# Reshaping a nanobody against MsrB

The target was peptide methionine sulfoxide reductase MsrB, an enzyme that repairs oxidized methionine. The site consisted mostly of loops, with a few strand and helix residues alongside.

Target sequence: MADPKHKSEREWSEELTPQQYHVLREKGTERPFSGEYDEFFEQGEYVCAGCGQKLFASDAKYSSGCGWPAFTRPSMGDAVAEHRDTTHGMIRTEVTCAKCDGHLGHVFPDGPVDQGGLRYCINSAALEFSGDTTDNKGE

Starting nanobody, numbered sequentially rather than by an antibody scheme: QVQLVESGGGLVQSGDSLRLSCTASGRIFSGYDIGWYRQAPGKRRELVADIKSSGGTKYADSVKGRFTISRDNTKDTVYLQMNSLKPEDTAVYYCNALFSAGMFDYWGKGTQVTVSS

A model of the two together, with the target as the first chain:
Amino acid sequence: MADPKHKSEREWSEELTPQQYHVLREKGTERPFSGEYDEFFEQGEYVCAGCGQKLFASDAKYSSGCGWPAFTRPSMGDAVAEHRDTTHGMIRTEVTCAKCDGHLGHVFPDGPVDQGGLRYCINSAALEFSGDTTDNKGE
Amino acid sequence: QVQLVESGGGLVQSGDSLRLSCTASGRIFSGYDIGWYRQAPGKRRELVADIKSSGGTKYADSVKGRFTISRDNTKDTVYLQMNSLKPEDTAVYYCNALFSAGMFDYWGKGTQVTVSS
Repeated sequence: MADPKHKSEREWSEELTPQQYHVLREKGTERPFSGEYDEFFEQGEYVCAGCGQKLFASDAKYSSGCGWPAFTRPSMGDAVAEHRDTTHGMIRTEVTCAKCDGHLGHVFPDGPVDQGGLRYCINSAALEFSGDTTDNKGE
Repeated sequence: QVQLVESGGGLVQSGDSLRLSCTASGRIFSGYDIGWYRQAPGKRRELVADIKSSGGTKYADSVKGRFTISRDNTKDTVYLQMNSLKPEDTAVYYCNALFSAGMFDYWGKGTQVTVSS
């Protein structure tokens, strides 16, 4: 398996759909209410569409009404990296995949208080859903 | 901080044209992608037309060839020209301004479009 941090942008553009590339590699944002997973609540896991790393699980997904998939927490604390952004007079925290550095979205401090107060607001195009299936490798 | 005001909605007959306008307070449009959405009763809000801050446009399949989005950054206004209207185009139309570098957006309050058969 190739190291995703050594993959060229040309290789990414050939492997990803245009929308996935726009979000993961160009830090784009999909339109609100347009993503495959916005109103999607099947049980399973969400992996990075670029590299396959586990990022979020369905048990952390909730309906925030913001127009993007929302999660209260990542599946593992080190699955994502957070980068503070103070441009435009606001403090925003970008969320990236820790394995491939792909842009995922942002995290906000306005989530459910009883679940930690955080809202991970994530582009559907950065994610791929994997329903509940038997994992033959035990991963 | 930013307000979007839609205008130009109304009641028309099938086959007619309407032009919607979305005007912003402040100087926001140079860094924002502007989209027109519509929502019919009992339906999900759907993206109809999109114009990027760079000028690129995109349309839902159901309106291609009939609707045209355009922007005038000197007036902070985006237009939706709607030709050959059909009863299924009946909805509240909303303007959305999405900051192109992040998940930060504004919505207008909407304007009703009703197309009678």

At the outset, the nanobody's Asp33, Leu47, Asp50, Asn96 and Leu98 surrounded target Arg31, while framework Tyr37 and Trp107 rested on target Pro32. Each step mutated the best design so far, called the template. All structures and outcomes here were computed predictions, and none was confirmed by experiment.

## Step 1: S100D, A101G, G102T

These CDR3 residues only grazed the target, around Lys27, Thr29, Arg92 and His106. The variant ranked far better and became the template. All three new residues hydrogen-bonded to target Thr29; Asp100 also bonded to target His22, and Thr102 lay against target His88 and Arg92. Together they probably anchored a loose loop.

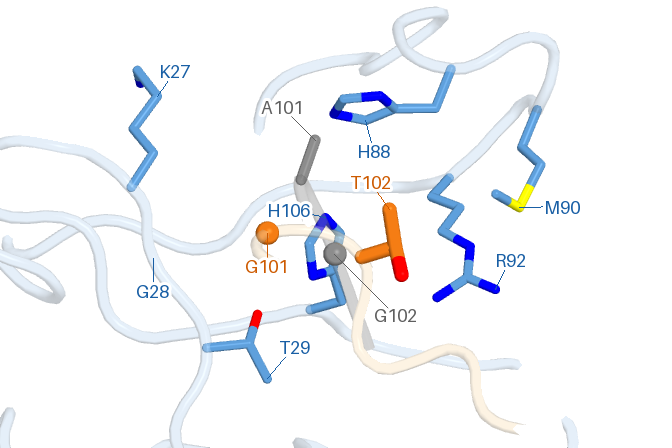
G102T and A101G near target Thr29, His88 and Arg92, with old side chains gray, new ones orange and target residues blue. In every panel, a dashed line is a polar contact in that particular model; only those that persist from model to model count as bonds in the text.

## Step 2: D50G, L98S, F99W, D100E

Asp50 formed a salt bridge with target Arg31, Leu98 and Phe99 supplied packing, and Asp100 bonded to target His22 and Thr29. Predicted binding was far weaker, and the template stayed. No reliable pose emerged, though serine plausibly left too little hydrophobic bulk at 98.

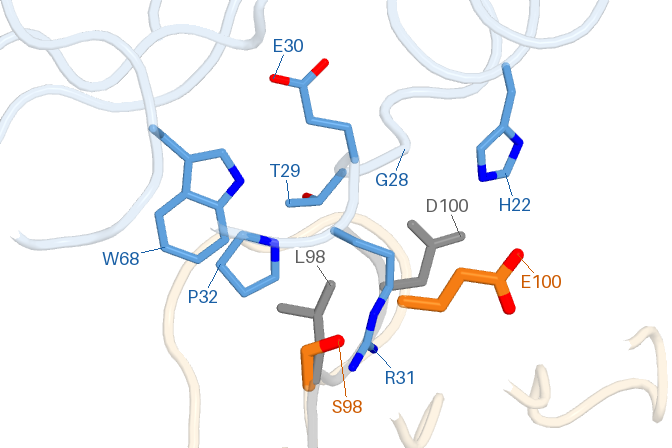
L98S and D100E, laid onto the template's pose, near target His22, Thr29 and Trp68.

## Step 3: G35Q, D50P, G101A

Gly35 skimmed target Arg31, Asp50 paired with it, and Gly101 bonded through its backbone to target Thr29. This combination came out far behind in the prediction and could not be placed reliably. Proline may have distorted the nanobody's strand.

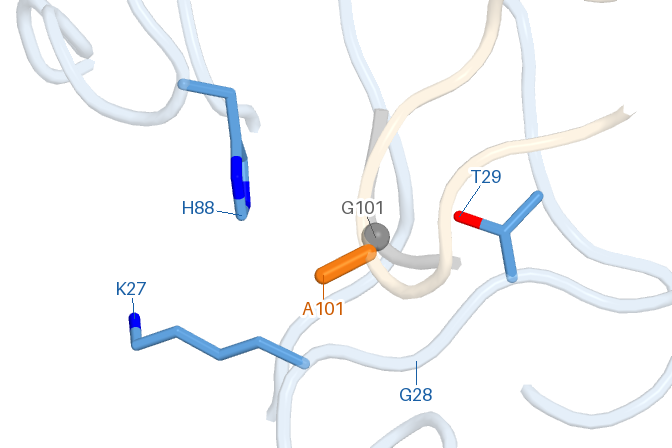
G101A, laid onto the template's pose, near target Lys27 and Thr29.

## Step 4: N96Y, D100T, G101Q

Asn96 hydrogen-bonded to target Arg31, while Asp100 and Gly101 held target Thr29. The variant ranked far worse. All three positions lost their hydrogen bonds, and nanobody Lys52 and Lys58 ended up near target Arg31, probably adding charge repulsion.

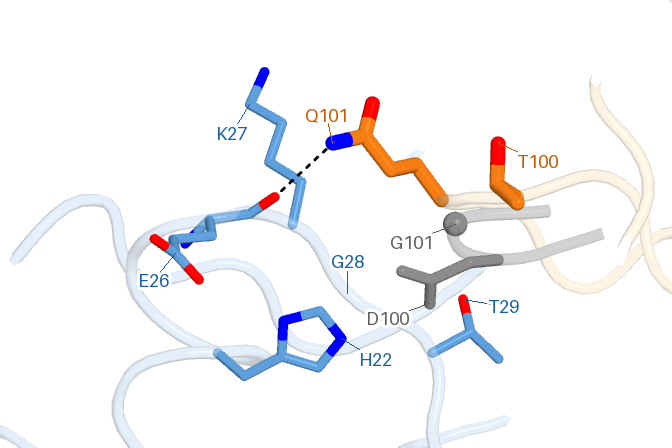
G101Q and D100T beside target His22, Lys27 and Thr29.

## Step 5: D33N, I34T, D50W, L98I

All four original residues met target Arg31, Ile34 only faintly. The mutations were predicted to diminish binding greatly. Tryptophan may have crowded the arginine, but no dependable pose supported that guess.

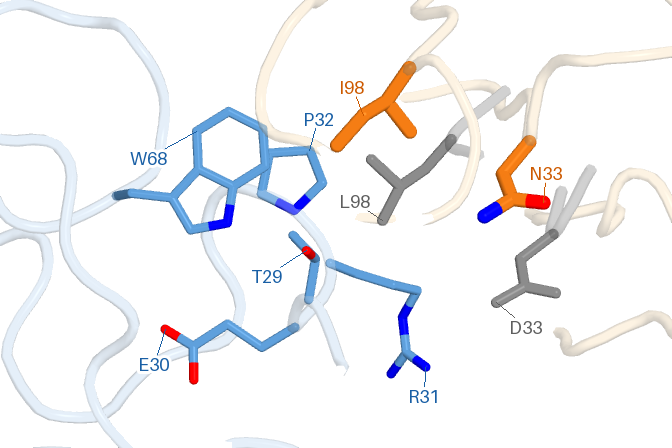
L98I and D33N near target Arg31, Pro32 and Trp68.

## Step 6: D33E, D50Y, F99R

Asp33 and Asp50 engaged target Arg31, and Phe99 leaned on target His88. The variant underperformed in silico and was dropped. Glu33 now made the salt bridge, Tyr50 lay against the arginine, and Arg99 hydrogen-bonded to the histidine. These reasonable contacts did not explain the loss.

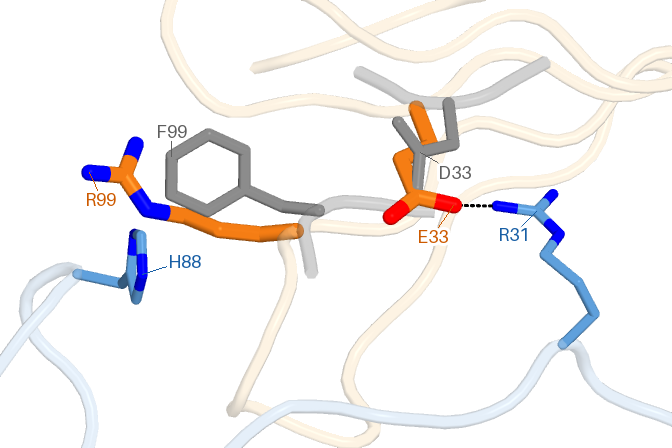
F99R and D33E with target His88 and Arg31.

## Step 7: I34Y, M103Q, D105Y

Met103 nestled among target residues including Trp68 and Cys121. Ile34 brushed target Arg31, and Asp105 scarcely reached target Pro32 and Trp68. Predicted binding was stronger, so all three mutations were kept.

Gln103 retained much of the packing and added hydrogen bonds to target His106 and Cys121. Tyr105 settled against target Pro32, Phe33 and Trp68 and bonded to the backbone of Cys66, while Tyr34 remained peripheral. An aromatic ring probably suited that nonpolar patch better than a carboxylate, although its contribution was not isolated.

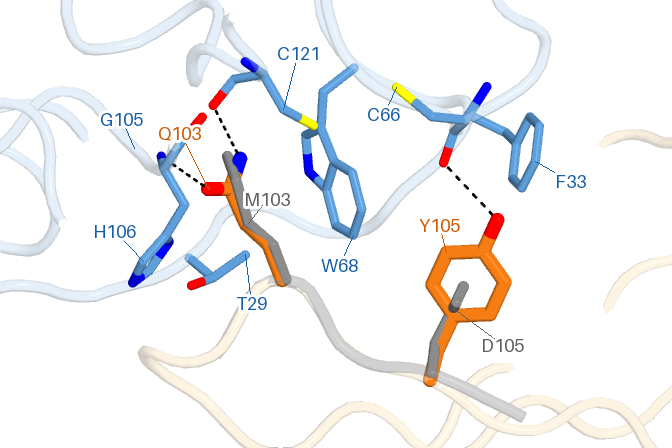
M103Q and D105Y among target Phe33, Cys66, Trp68, His106 and Cys121.

## Step 8: L98F, F99L, F104V

Leu98 covered target Thr29, Arg31, Pro32 and Trp68; Phe99 and Phe104 touched target His88 and Met90, respectively. The variant came out ahead in the prediction and became the template.

Phe98 additionally reached target Glu30, while Leu99 and Val104 made little contact. Gln103 exchanged packing against target Thr29 and Gly105 for Phe108 and a hydrogen bond to Arg92, and nanobody Asp33 lost its backbone bond. Broader coverage at 98 may have helped offset the losses.

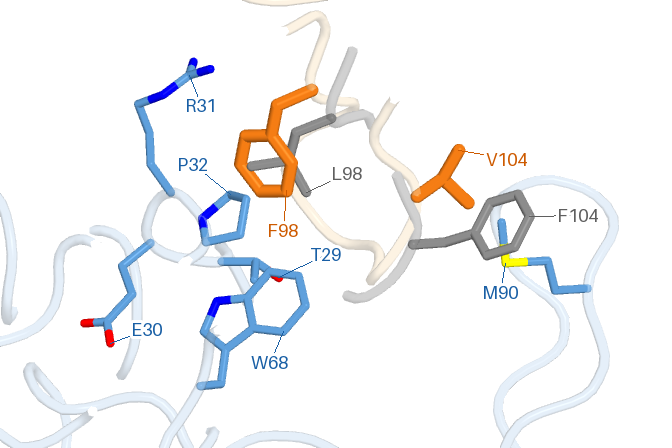
L98F and F104V with target Glu30, Arg31, Trp68 and Met90.

## Step 9: T102L, Q103L, Y105I

Each original residue combined packing with hydrogen bonding: Thr102 to target Thr29, Gln103 to target Arg92 and His106, and Tyr105 to target Cys66. The result ranked far worse, with no trustworthy pose. Aliphatic side chains cannot hydrogen-bond, which probably contributed.

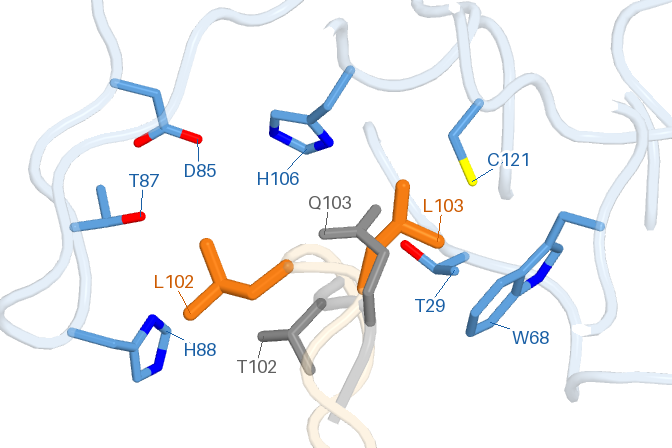
Q103L and T102L near target Thr29, Trp68, His88 and His106.

## Step 10: Y34K, D100G, Y105E

Tyr34 grazed target Arg31, Asp100 held target His22 and Thr29, and Tyr105 covered the nonpolar patch. Predicted binding was much weaker, and the placement was uncertain. Removing the aspartate and returning a charge to 105 were both plausible causes.

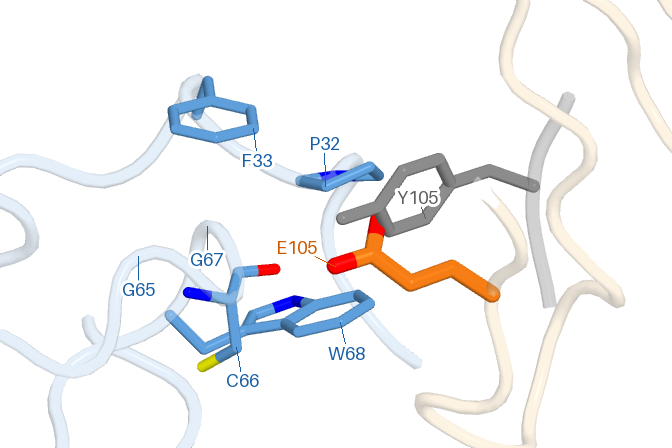
Y105E near target Pro32, Phe33 and Trp68.

## Step 11: Y34N, L99G, T102S

Tyr34 and Leu99 hardly met the target, whereas Thr102 engaged its Thr29, His88 and Met90. The variant underperformed badly in silico and lacked a reliable pose. The earlier contacts did little to explain so large a drop; perhaps the smaller residues loosened the nanobody's loops.

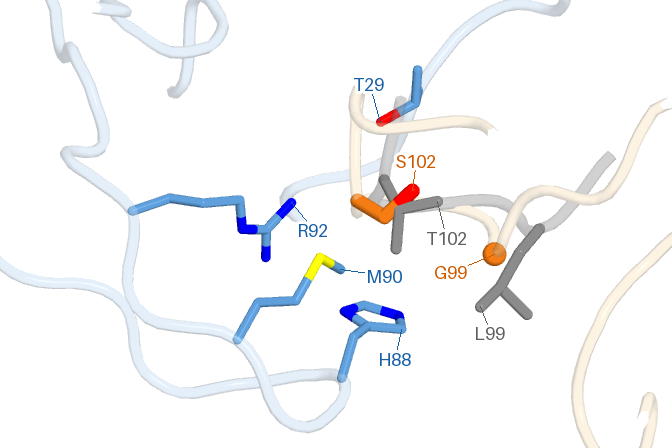
T102S and L99G near target Thr29, His88 and Met90.

## Step 12: N96W, F98L, D100L, Y105W

Asn96 and Asp100 hydrogen-bonded to the target, while Phe98 and Tyr105 shared its Pro32 and Trp68. This set came out far behind in the prediction, with no dependable pose. Leucine had served at 98 before, so suspicion fell more on the other mutations.

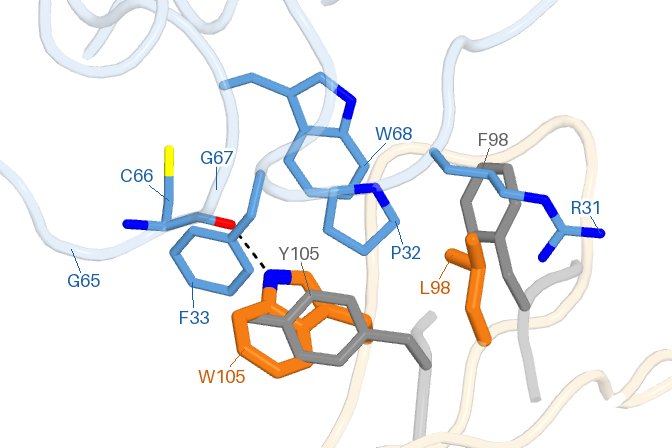
Y105W and F98L near target Pro32, Phe33 and Trp68.

## Step 13: F98Y, G101Q, T102Q

Phe98 lay along target Thr29 through Pro32, and Gly101 and Thr102 made backbone bonds to that threonine. The variant ranked far worse. Tyr98 gained a hydrogen bond to target Arg31, but neither glutamine kept the backbone bonds, and framework Arg44 lost its salt bridge to target Glu39. The larger residues may have shifted the whole nanobody.

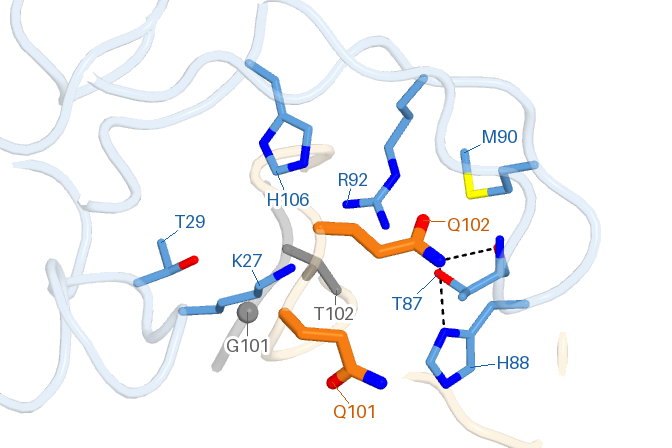
T102Q and G101Q beside target Thr29, His88 and Arg92.

## Step 14: D50G, K52E, S53T, K58I

In CDR2, Asp50 paired with target Arg31, Lys58 brushed target Gln19, and Lys52 and Ser53 had no lasting contact. The variant outperformed the template in silico and replaced it.

The salt bridge disappeared, as did a hydrogen bond from nanobody Asn96, but the backbone of nanobody Ile51 now bonded to the arginine. Gly50, Glu52 and Ile58 only skimmed it, and Thr53 stayed clear. Replacing two lysines probably made the surroundings more hospitable to its positive charge.

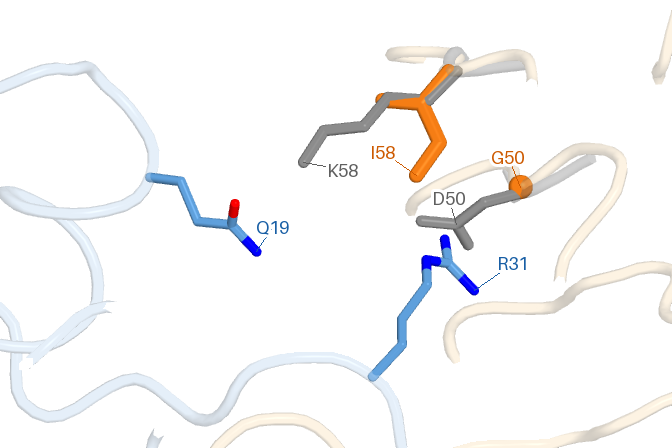
D50G and K58I with target Gln19 and Arg31.

## Step 15: G50L, I58T, F98G

Gly50 and Ile58 lay at the edge of target Arg31, while Phe98 spanned that loop and target Trp68. Predicted binding was far weaker. No pose was reliable, but losing the ring probably left a gap at the interface's centre.

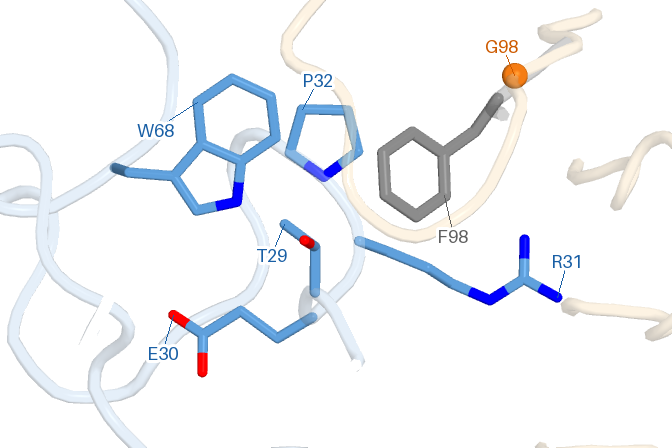
F98G, laid onto the template's pose, near target Arg31, Pro32 and Trp68.

## Step 16: I28D, S54D, Q103M

Ile28 and Ser54 had no persistent contact; Gln103 hydrogen-bonded to target Arg92 and His106. The variant ranked worse and was not kept. Neither aspartate engaged the target. Met103 packed without hydrogen bonds, and Gly101 lost its bond to target Arg92, suggesting that packing could not replace these polar contacts.

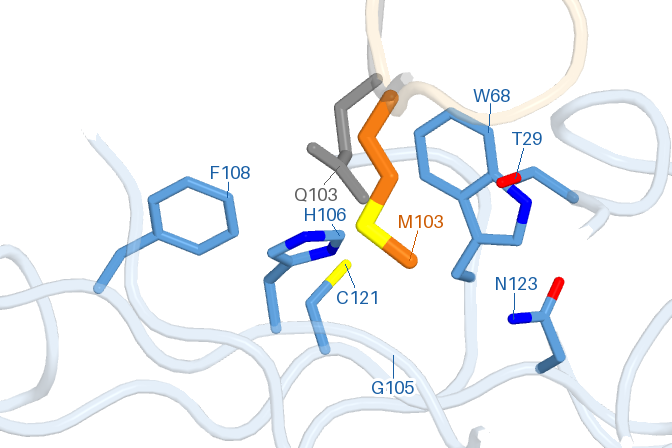
Q103M among target Trp68, His106, Phe108 and Cys121.

## The resulting design

The best design came from step 14, also carried the mutations of steps 1, 7 and 8, and ranked far better than the start, with a confidently predicted interface.

Final sequence: QVQLVESGGGLVQSGDSLRLSCTASGRIFSGYDYGWYRQAPGKRRELVAGIETSGGTIYADSVKGRFTISRDNTKDTVYLQMNSLKPEDTAVYYCNAFLDGTQVYYWGKGTQVTVSS

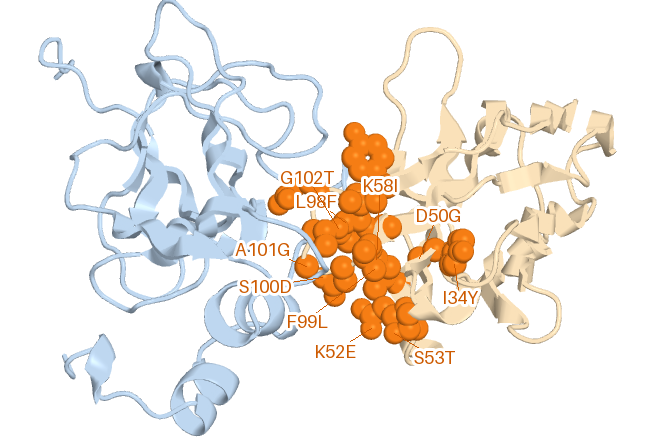
The final complex, with MsrB pale blue, the nanobody pale orange and side chains that differ from the start as orange spheres.

## What MsrB wants from a binder

Because mutations always came in groups, preferences at single positions remained inferences. The predictions favored an interface carried by CDR3, with Phe98 and Tyr105 presenting aromatic rings to target Pro32 and Trp68. Between them, they favored compact Asp100, Gly101 and Thr102 bonded to target Thr29, followed by the amide of Gln103 reaching target Arg92 and His106. Smaller aliphatic residues sufficed at 99 and 104.

Around target Arg31, they favored backbone hydrogen bonds from positions 34 and 51 and a less positive CDR2, where a salt bridge was dispensable. Framework Tyr37, Arg44, Leu47 and Trp107 completed the interface. They disfavored sets that enlarged Gly101, replaced Asp100, shrank residue 98, put bulky rings at 50 or 96, or made residue 103 nonpolar.